# Side-chain substitutions in a minibinder against a bacterial metal-sulfur cluster assembly factor

The starting design is a 78-residue helical minibinder modelled against a bacterial metal-sulfur cluster assembly factor. All structures and outcomes described here are computed predictions that have not been checked by experiment.

Target sequence: MPMNEEQIMTALEEVIDPEIGINIVDLGLVYGIEDKGNGNVVVEMTLTIPECPLVDQIVADVKKAAESVEEIEQAEVKLVFEPKWTPALISDDAREQIRARQMSAT

Starting binder sequence: MEELLERFIRFLLERNRESEGSRARGRRYRAEAYNRLEEIRSRLSDDEFREFVRLVMRRVSDRRIREMFDRIAEALLQ

Structure prediction before any mutation:
Amino acid sequence: MPMNEEQIMTALEEVIDPEIGINIVDLGLVYGIEDKGNGNVVVEMTLTIPECPLVDQIVADVKKAAESVEEIEQAEVKLVFEPKWTPALISDDAREQIRARQMSAT
Amino acid sequence: MEELLERFIRFLLERNRESEGSRARGRRYRAEAYNRLEEIRSRLSDDEFREFVRLVMRRVSDRRIREMFDRIAEALLQ
């Protein structure tokens, strides 16, 4: 039984990809939440690029956000690179925010 | 063409069902669908790919699948 995937996903919306400035859920980086039982979960996620220099920061932020959920004792972050992430996964709202930022940087 | 189409549509139907009720698995499903469609496009001419897209839209009735597919197909047709 999934523990409370939606609460964890909502908490993960607080984690911002530092290169793009959009939360990792709206970017489509979260691929799964695996319930290990006894308050232990694994957050399966990917990166916008495989060799992200800020990976340690993102992983730490994800762990902290997931563990902020009342029922969670410990969260592990599992980085995967299949299926390959694509910008087409970005939500419409996030794409508009990115476009607006880029256009205002004249 | 018909074999590619049947396998792709079967994939869409099965994975959509498996992703129901999970935002995370839904995003994984979209990534899988995009990557498979991109590989299919690489094997077809532009005209053949447009026909493939049209046939998928004609044969898939589920609104969620159609909306997701239309979006990834649009990205690949640009």
């Amino acid at each position: 039984m999934p523990m409370n995937e939606e609460q964890i996903m909502t908490a993960l919306e607080e984690v911002i990809d530092p290169e793009i400035g959009i939360n990792i859920v709206d970017l489509g980086l979260v691929y799964g939440i695996e319930d290990k039982g006894n308050g232990n979960v694994v957050v399966e996620m990917t990166l916008t690029i495989p060799e992200c220099p800020l990976v340690d920061q993102i992983v730490a932020d994800v762990k902290k956000a997931a563990e902020s959920v009342e029922e969670i004792e410990q969260a592990e972050v599992k980085l995967v690179f299949e299926p390959k992430w694509t910008p087409a996964l970005i939500s419409d709202d996030a794409r508009e925010q990115i476009r607006a930022r880029q256009m205002s940087a004249t | 063409m018909e074999e590619l189409l049947e396998r792709f549509i079967r994939f869409l139907l099965e994975r959509n069902r498996e992703s129901e009720g999970s935002r995370a698995r839904g995003r994984r499903y979209r990534a899988e669908a995009y990557n498979r469609l991109e590989e299919i496009r690489s094997r077809l001419s532009d005209d053949e790919f447009r026909e493939f897209v049209r046939l998928v839209m004609r044969r898939v009735s589920d609104r969620r699948i159609r909306e997701m597919f239309d979006r990834i197909a649009e990205a690949l047709l640009q």

The binder lies on the target mainly through helix 2. At one end, its R23 pairs with target E6 and E13, and its A24 rests against target M9, V30, Y31 and G32. Farther along, the helix crosses target Y31 and the loop from P83 to L89. Helix 4 contributes R71, which reaches target I90 and D92.

Each trial modifies the best design so far, called the parent sequence. Substitutions always refer to binder positions.

## Helices 2 and 4

Trial 1 introduces A31Y/N35D, and predicted affinity falls sharply. The variant cannot be placed reliably on the target. In the parent, binder A31 fits against target Y31, P83 and L89, while binder N35 hydrogen bonds to the backbone of target K84. Tyrosine may be too bulky, and aspartate lacks asparagine's donor group, but the two effects cannot be separated.

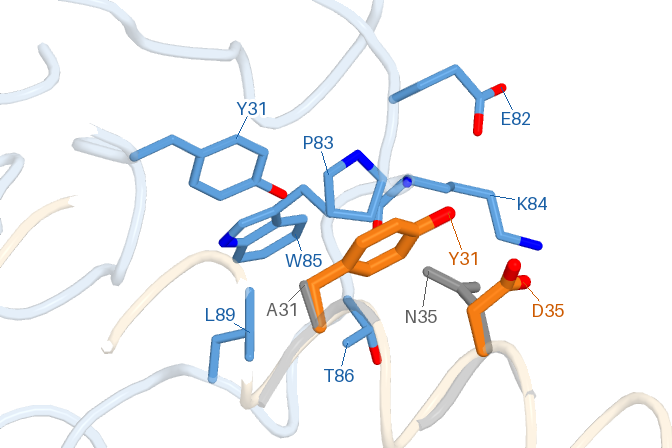
A31Y/N35D laid onto the parent's pose near target Y31, P83, K84 and L89, with old side chains gray, new ones orange and target residues blue. Throughout, dashed lines are the polar contacts of just the one model drawn; the discussion ignores those that don't recur across predictions.

In trial 2, R23E/E38K is expected to reduce affinity. Position 23 loses its salt bridges to target E6 and E13, and position 38 loses its bridge to target K84. New backbone hydrogen bonds to target E5 and V25 apparently do not compensate. Each reversal brings like charges together, so either could be responsible.

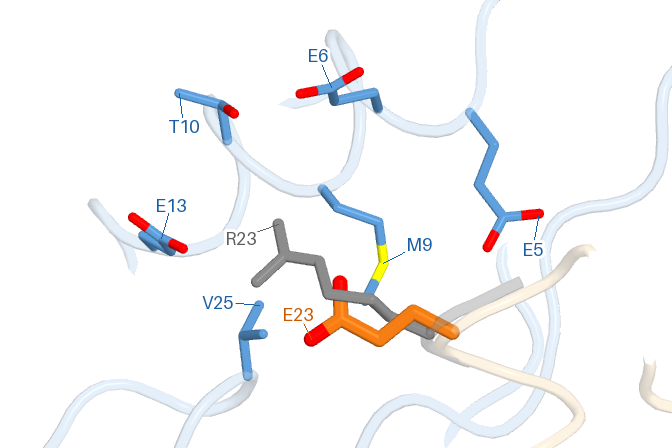
R23E beside target E5, E6, M9 and E13.

Trial 3 tests A75V in helix 4, with essentially no change in predicted affinity. The alanine only grazes target A88, and the valine finds no lasting contact. The starting design remains the parent sequence.

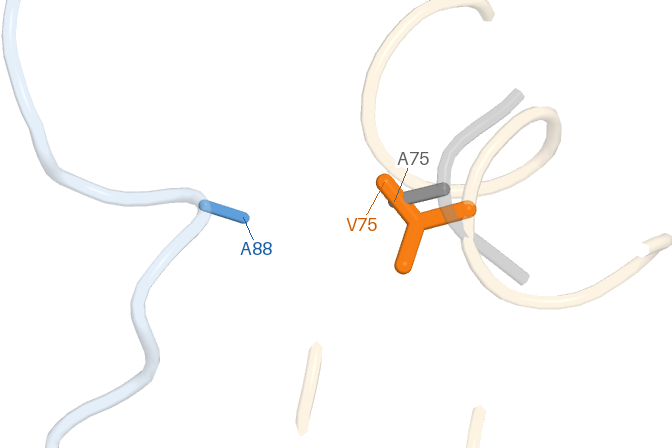
A75V and target A88.

## The first turns of helix 2

With A24K in trial 4, predicted affinity is much lower. No dependable binding arrangement emerges. The alanine's methyl group sits against target M9 and the V30 to G32 segment, where a long, charged side chain probably has no room.

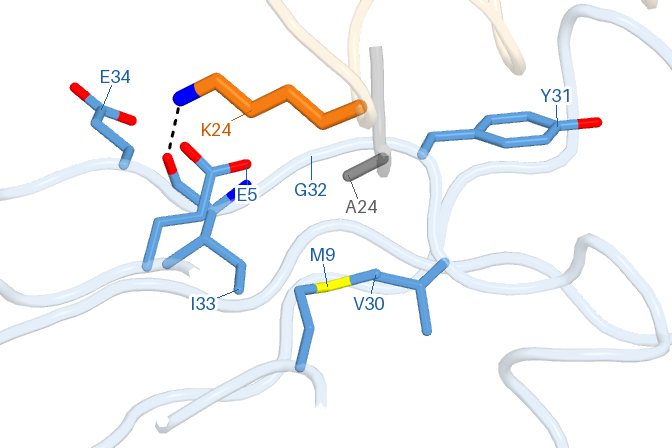
A24K among target M9, V30, Y31 and G32.

Trial 5, R23K/R30A, leaves predicted affinity about level. Binder K23 still lies against target M9 and gains a backbone hydrogen bond to E5, but the salt bridges to E6 and E13 disappear. Position 30 only brushes target L89 with either side chain. Those bridges thus seem dispensable here, although a lysine keeps the positive charge near the acidic helix.

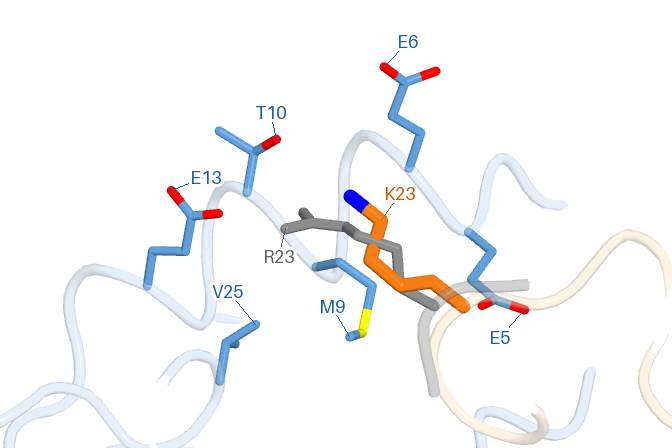
R23K near target E5, E6, M9 and E13.

Trial 6 makes A24L, which is expected to reduce affinity greatly. The model again fails to settle on a placement. Leucine is uncharged and should suit the nonpolar target M9 and V30, so size is a likelier obstacle than charge.

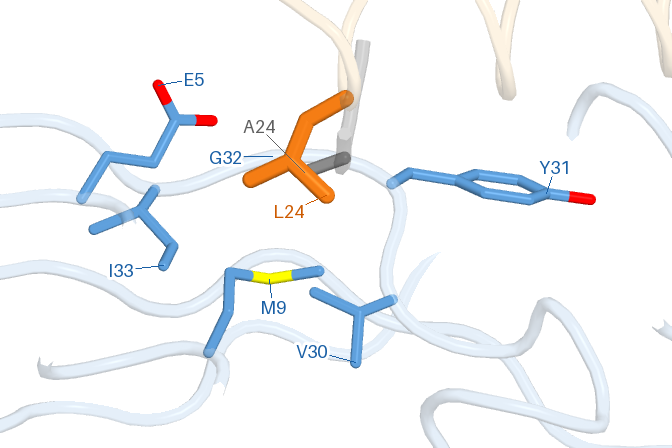
A24L with target M9, V30, Y31 and G32.

R28I follows in trial 7, and predicted affinity falls steeply. The resulting complex is too uncertain to interpret. Binder R28 lies along target Y31 and P83 and ends in a salt bridge with E44. A short, branched isoleucine offers neither that reach nor that charge, which plausibly explains the loss.

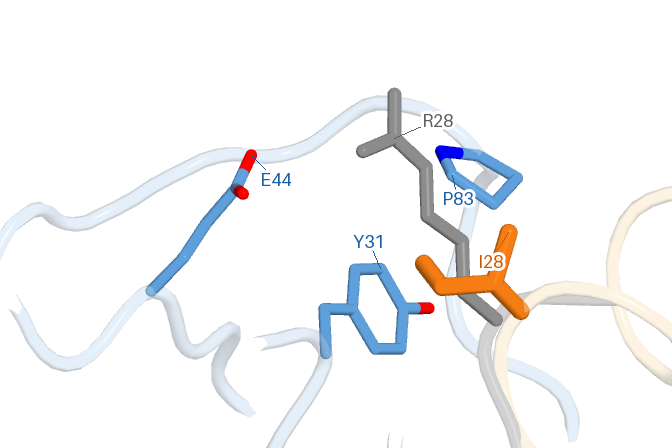
R28I beside target Y31, E44 and P83.

For R25F, in trial 8, predicted affinity is lower. Both side chains make only glancing contact with target Y31. Elsewhere, binder R23 gains a backbone hydrogen bond to target E5 and binder R30 settles against target L89, so the contacts do not explain the decline.

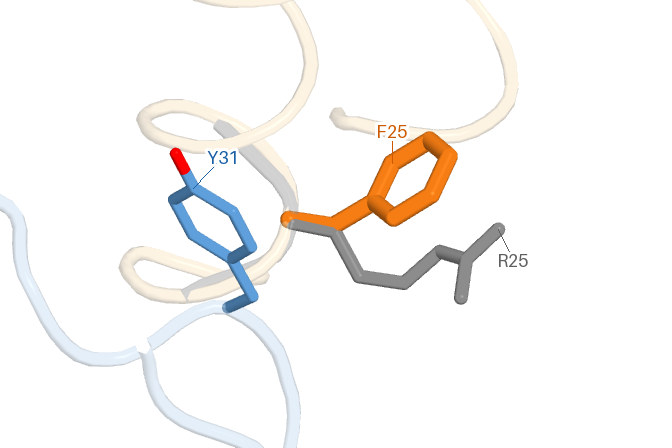
R25F and target Y31.

Trial 9 substitutes A24M, and predicted affinity is far lower. The binding mode is left unresolved. Methionine is unbranched and more flexible than leucine, yet it apparently cannot fit the space that alanine occupies against the target either.

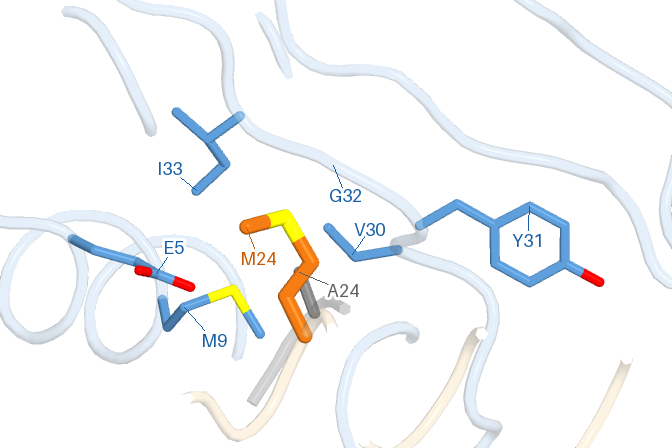
A24M near target M9, V30, Y31 and G32.

In trial 10, A24R is expected to reduce affinity severely. There is no trustworthy docked structure. Arginine might in principle pair with nearby target E5, but its bulk probably keeps the helix from approaching target V30 to G32.

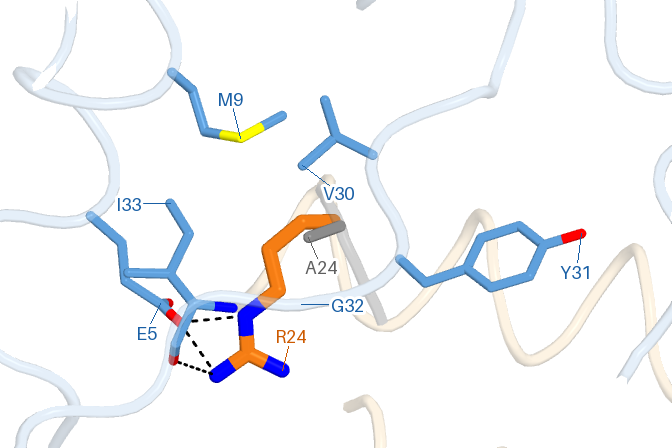
A24R with target E5, M9, V30, Y31 and G32.

## The middle and far end of helix 2

Trial 11 introduces N35I, and predicted affinity falls. Isoleucine rests on target P83 and K84 but cannot replace asparagine's hydrogen bond to the K84 backbone. Binder R30 gains contacts with target A88 and L89, evidently too little to compensate. The exposed loop backbone seems to prefer a polar partner.

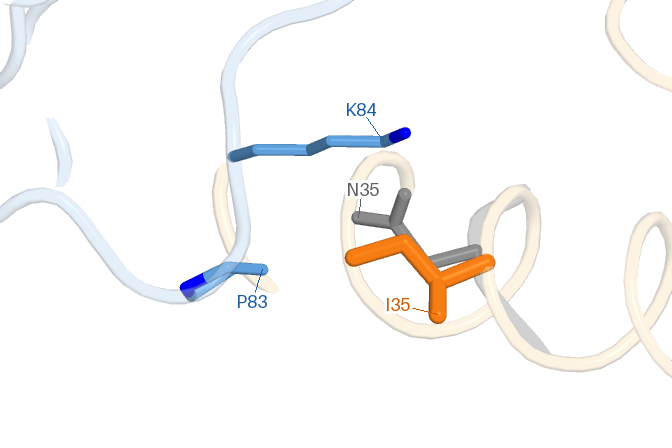
N35I against target P83 and K84.

Trial 12 combines R27N/Y34S and is expected to enhance affinity. Binder R27 had hydrogen bonded to the backbone of target L89, whereas N27 bonds to the backbones of target G28 and V30. Binder S34 trades the tyrosine's packing on target T86 and A88 for a hydrogen bond to T86. The backbone of binder R23 also bonds to target E5.

Shorter polar side chains may let the helix sit more closely, though neither substitution can be credited alone. Both are carried forward in the new parent sequence.

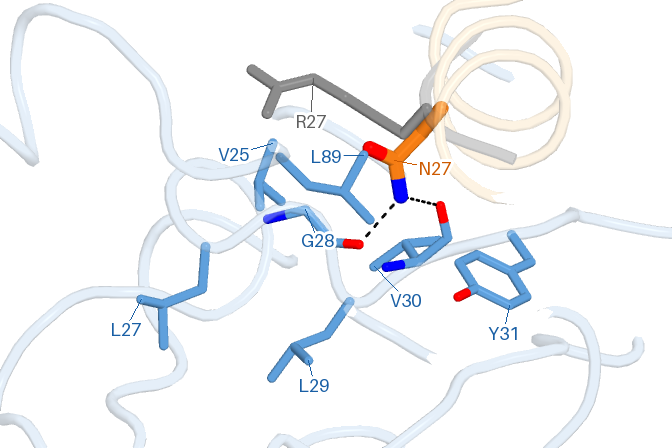
R27N near target G28, V30, Y31 and L89.

With N27H/E38D in trial 13, predicted affinity is roughly unchanged. Histidine keeps the hydrogen bond to the backbone of target V30, loses the one to G28, and lies against V25 and G28. The shorter aspartate no longer holds target K84. The added packing may offset the lost bonds, or those bonds may matter little. Neither substitution is retained.

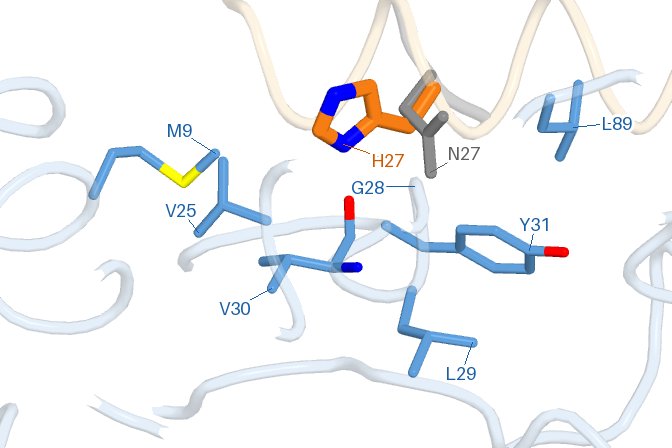
N27H among target V25, G28 and V30.

Trial 14 pairs S34Q/N35L, and predicted affinity drops a long way. Binder Q34 still hydrogen bonds to target T86, but binder L35 touches only target P83 and gives up the bond to the K84 backbone. The salt bridge from binder E38 to target K84 and the bond from binder R71 to target I90 also vanish. This agrees with trial 11 in favoring asparagine at 35, although the larger glutamine may share the responsibility.

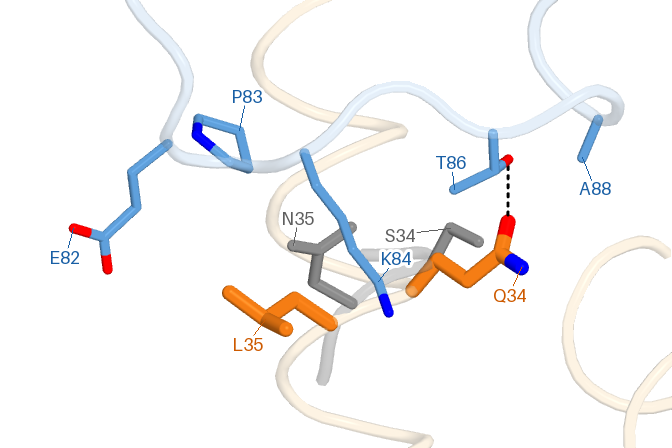
S34Q/N35L beside target P83, K84, T86 and A88.

## Position 24 and helix 4

Trial 15 applies A24K to the R27N/Y34S parent, and predicted affinity is much lower. Here binder A24 bonds through its backbone to target E5 and nestles against V30, Y31 and G32, whereas the lysine scarcely reaches E5. Hydrogen bonds from binder R23 and R71 are lost too, suggesting that this end of the helix is pushed away.

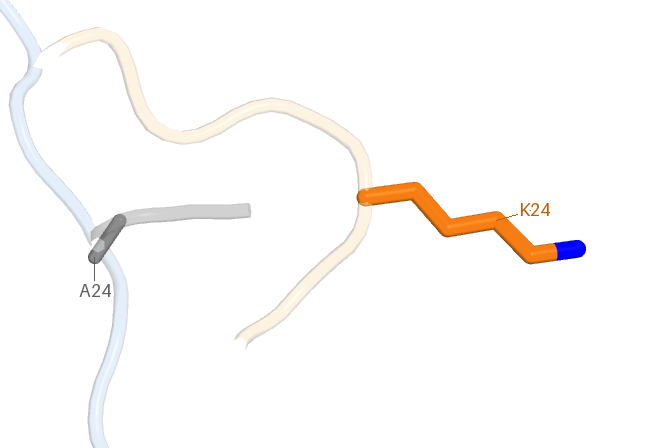
A24K, with the parent binder laid onto the variant's pose.

In trial 16, A24L on the same parent is expected to reduce affinity substantially. Leucine does contact target E5, M9, V30, G32 and I33. However, the backbone hydrogen bonds from binder positions 23 and 24 to target E5 are lost, as is binder R23's salt bridge to target E13. The wider contact probably comes at the cost of a close backbone approach.

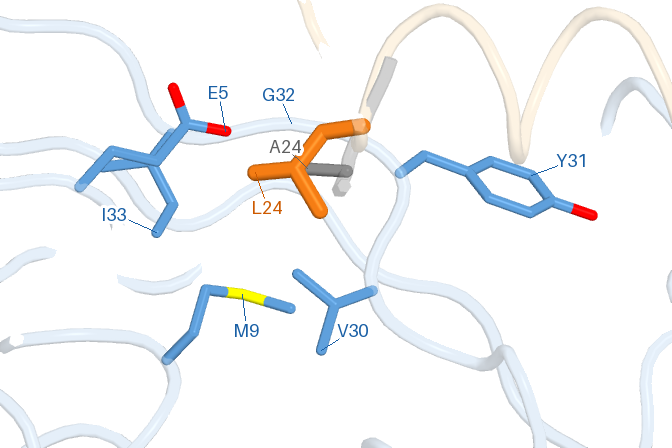
A24L among target E5, M9, V30, G32 and I33.

Trial 17 makes A75V on this parent, and predicted affinity rises. The valine now packs against target A88, joined by binder R71 and I72, while binder S34 rests on target T86. The same substitution was neutral in trial 3, when binder Y34 lay on target A88. Removing that ring may have opened the surface to helix 4, though the backgrounds also differ at position 27. A75V is kept.

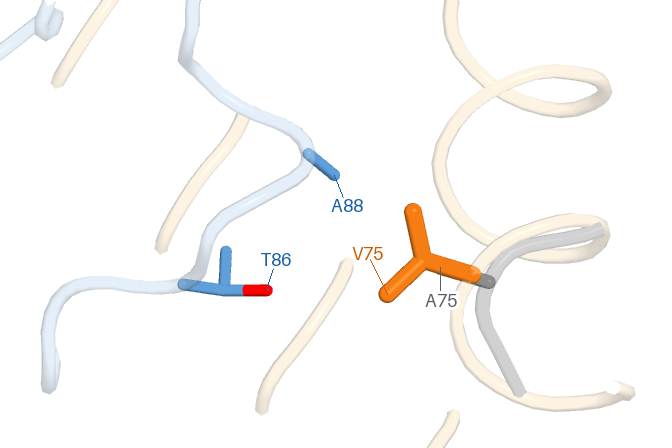
A75V near target T86 and A88.

## The final design

The best design is R27N/Y34S/A75V. Its interface is modelled with confidence, and its predicted affinity is much higher than that of the starting design.

Final binder sequence: MEELLERFIRFLLERNRESEGSRARGNRYRAEASNRLEEIRSRLSDDEFREFVRLVMRRVSDRRIREMFDRIAEVLLQ

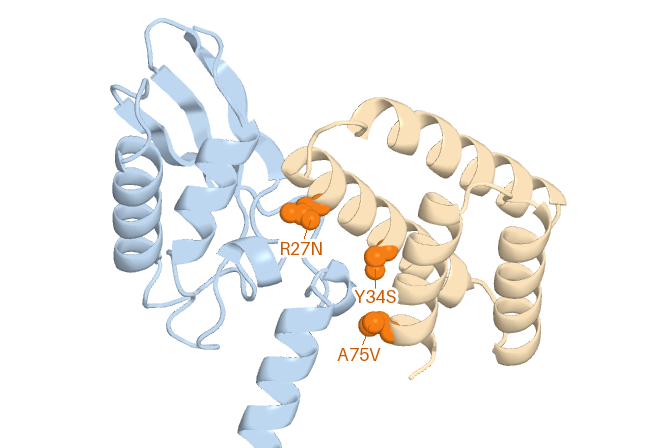
The final complex, with the target pale blue, the binder pale orange and the side chains changed from the start shown as orange spheres.

## What the target asks of a binder

The predictions favor a helix that lies close to target V30 to G32, with alanine at binder position 24. They also favor arginine at 28, spanning target Y31, P83 and E44, and asparagine at 35, bonding to the backbone of target K84. Alanine at 31 is the cautious choice, since tyrosine was tried only alongside another substitution.

Compact polar residues at binder positions 27 and 34 are favored as a pair, facing the target's G28 to V30 backbone and T86. With these in place, valine at 75 adds nonpolar contact with target A88. Position 23 appears to accept arginine or lysine near the target's acidic helix.

The modelled results argue against bulky side chains at binder position 24, isoleucine at 28, branched hydrophobic residues at 35, phenylalanine at 25, and reversing the charges at 23 and 38 together.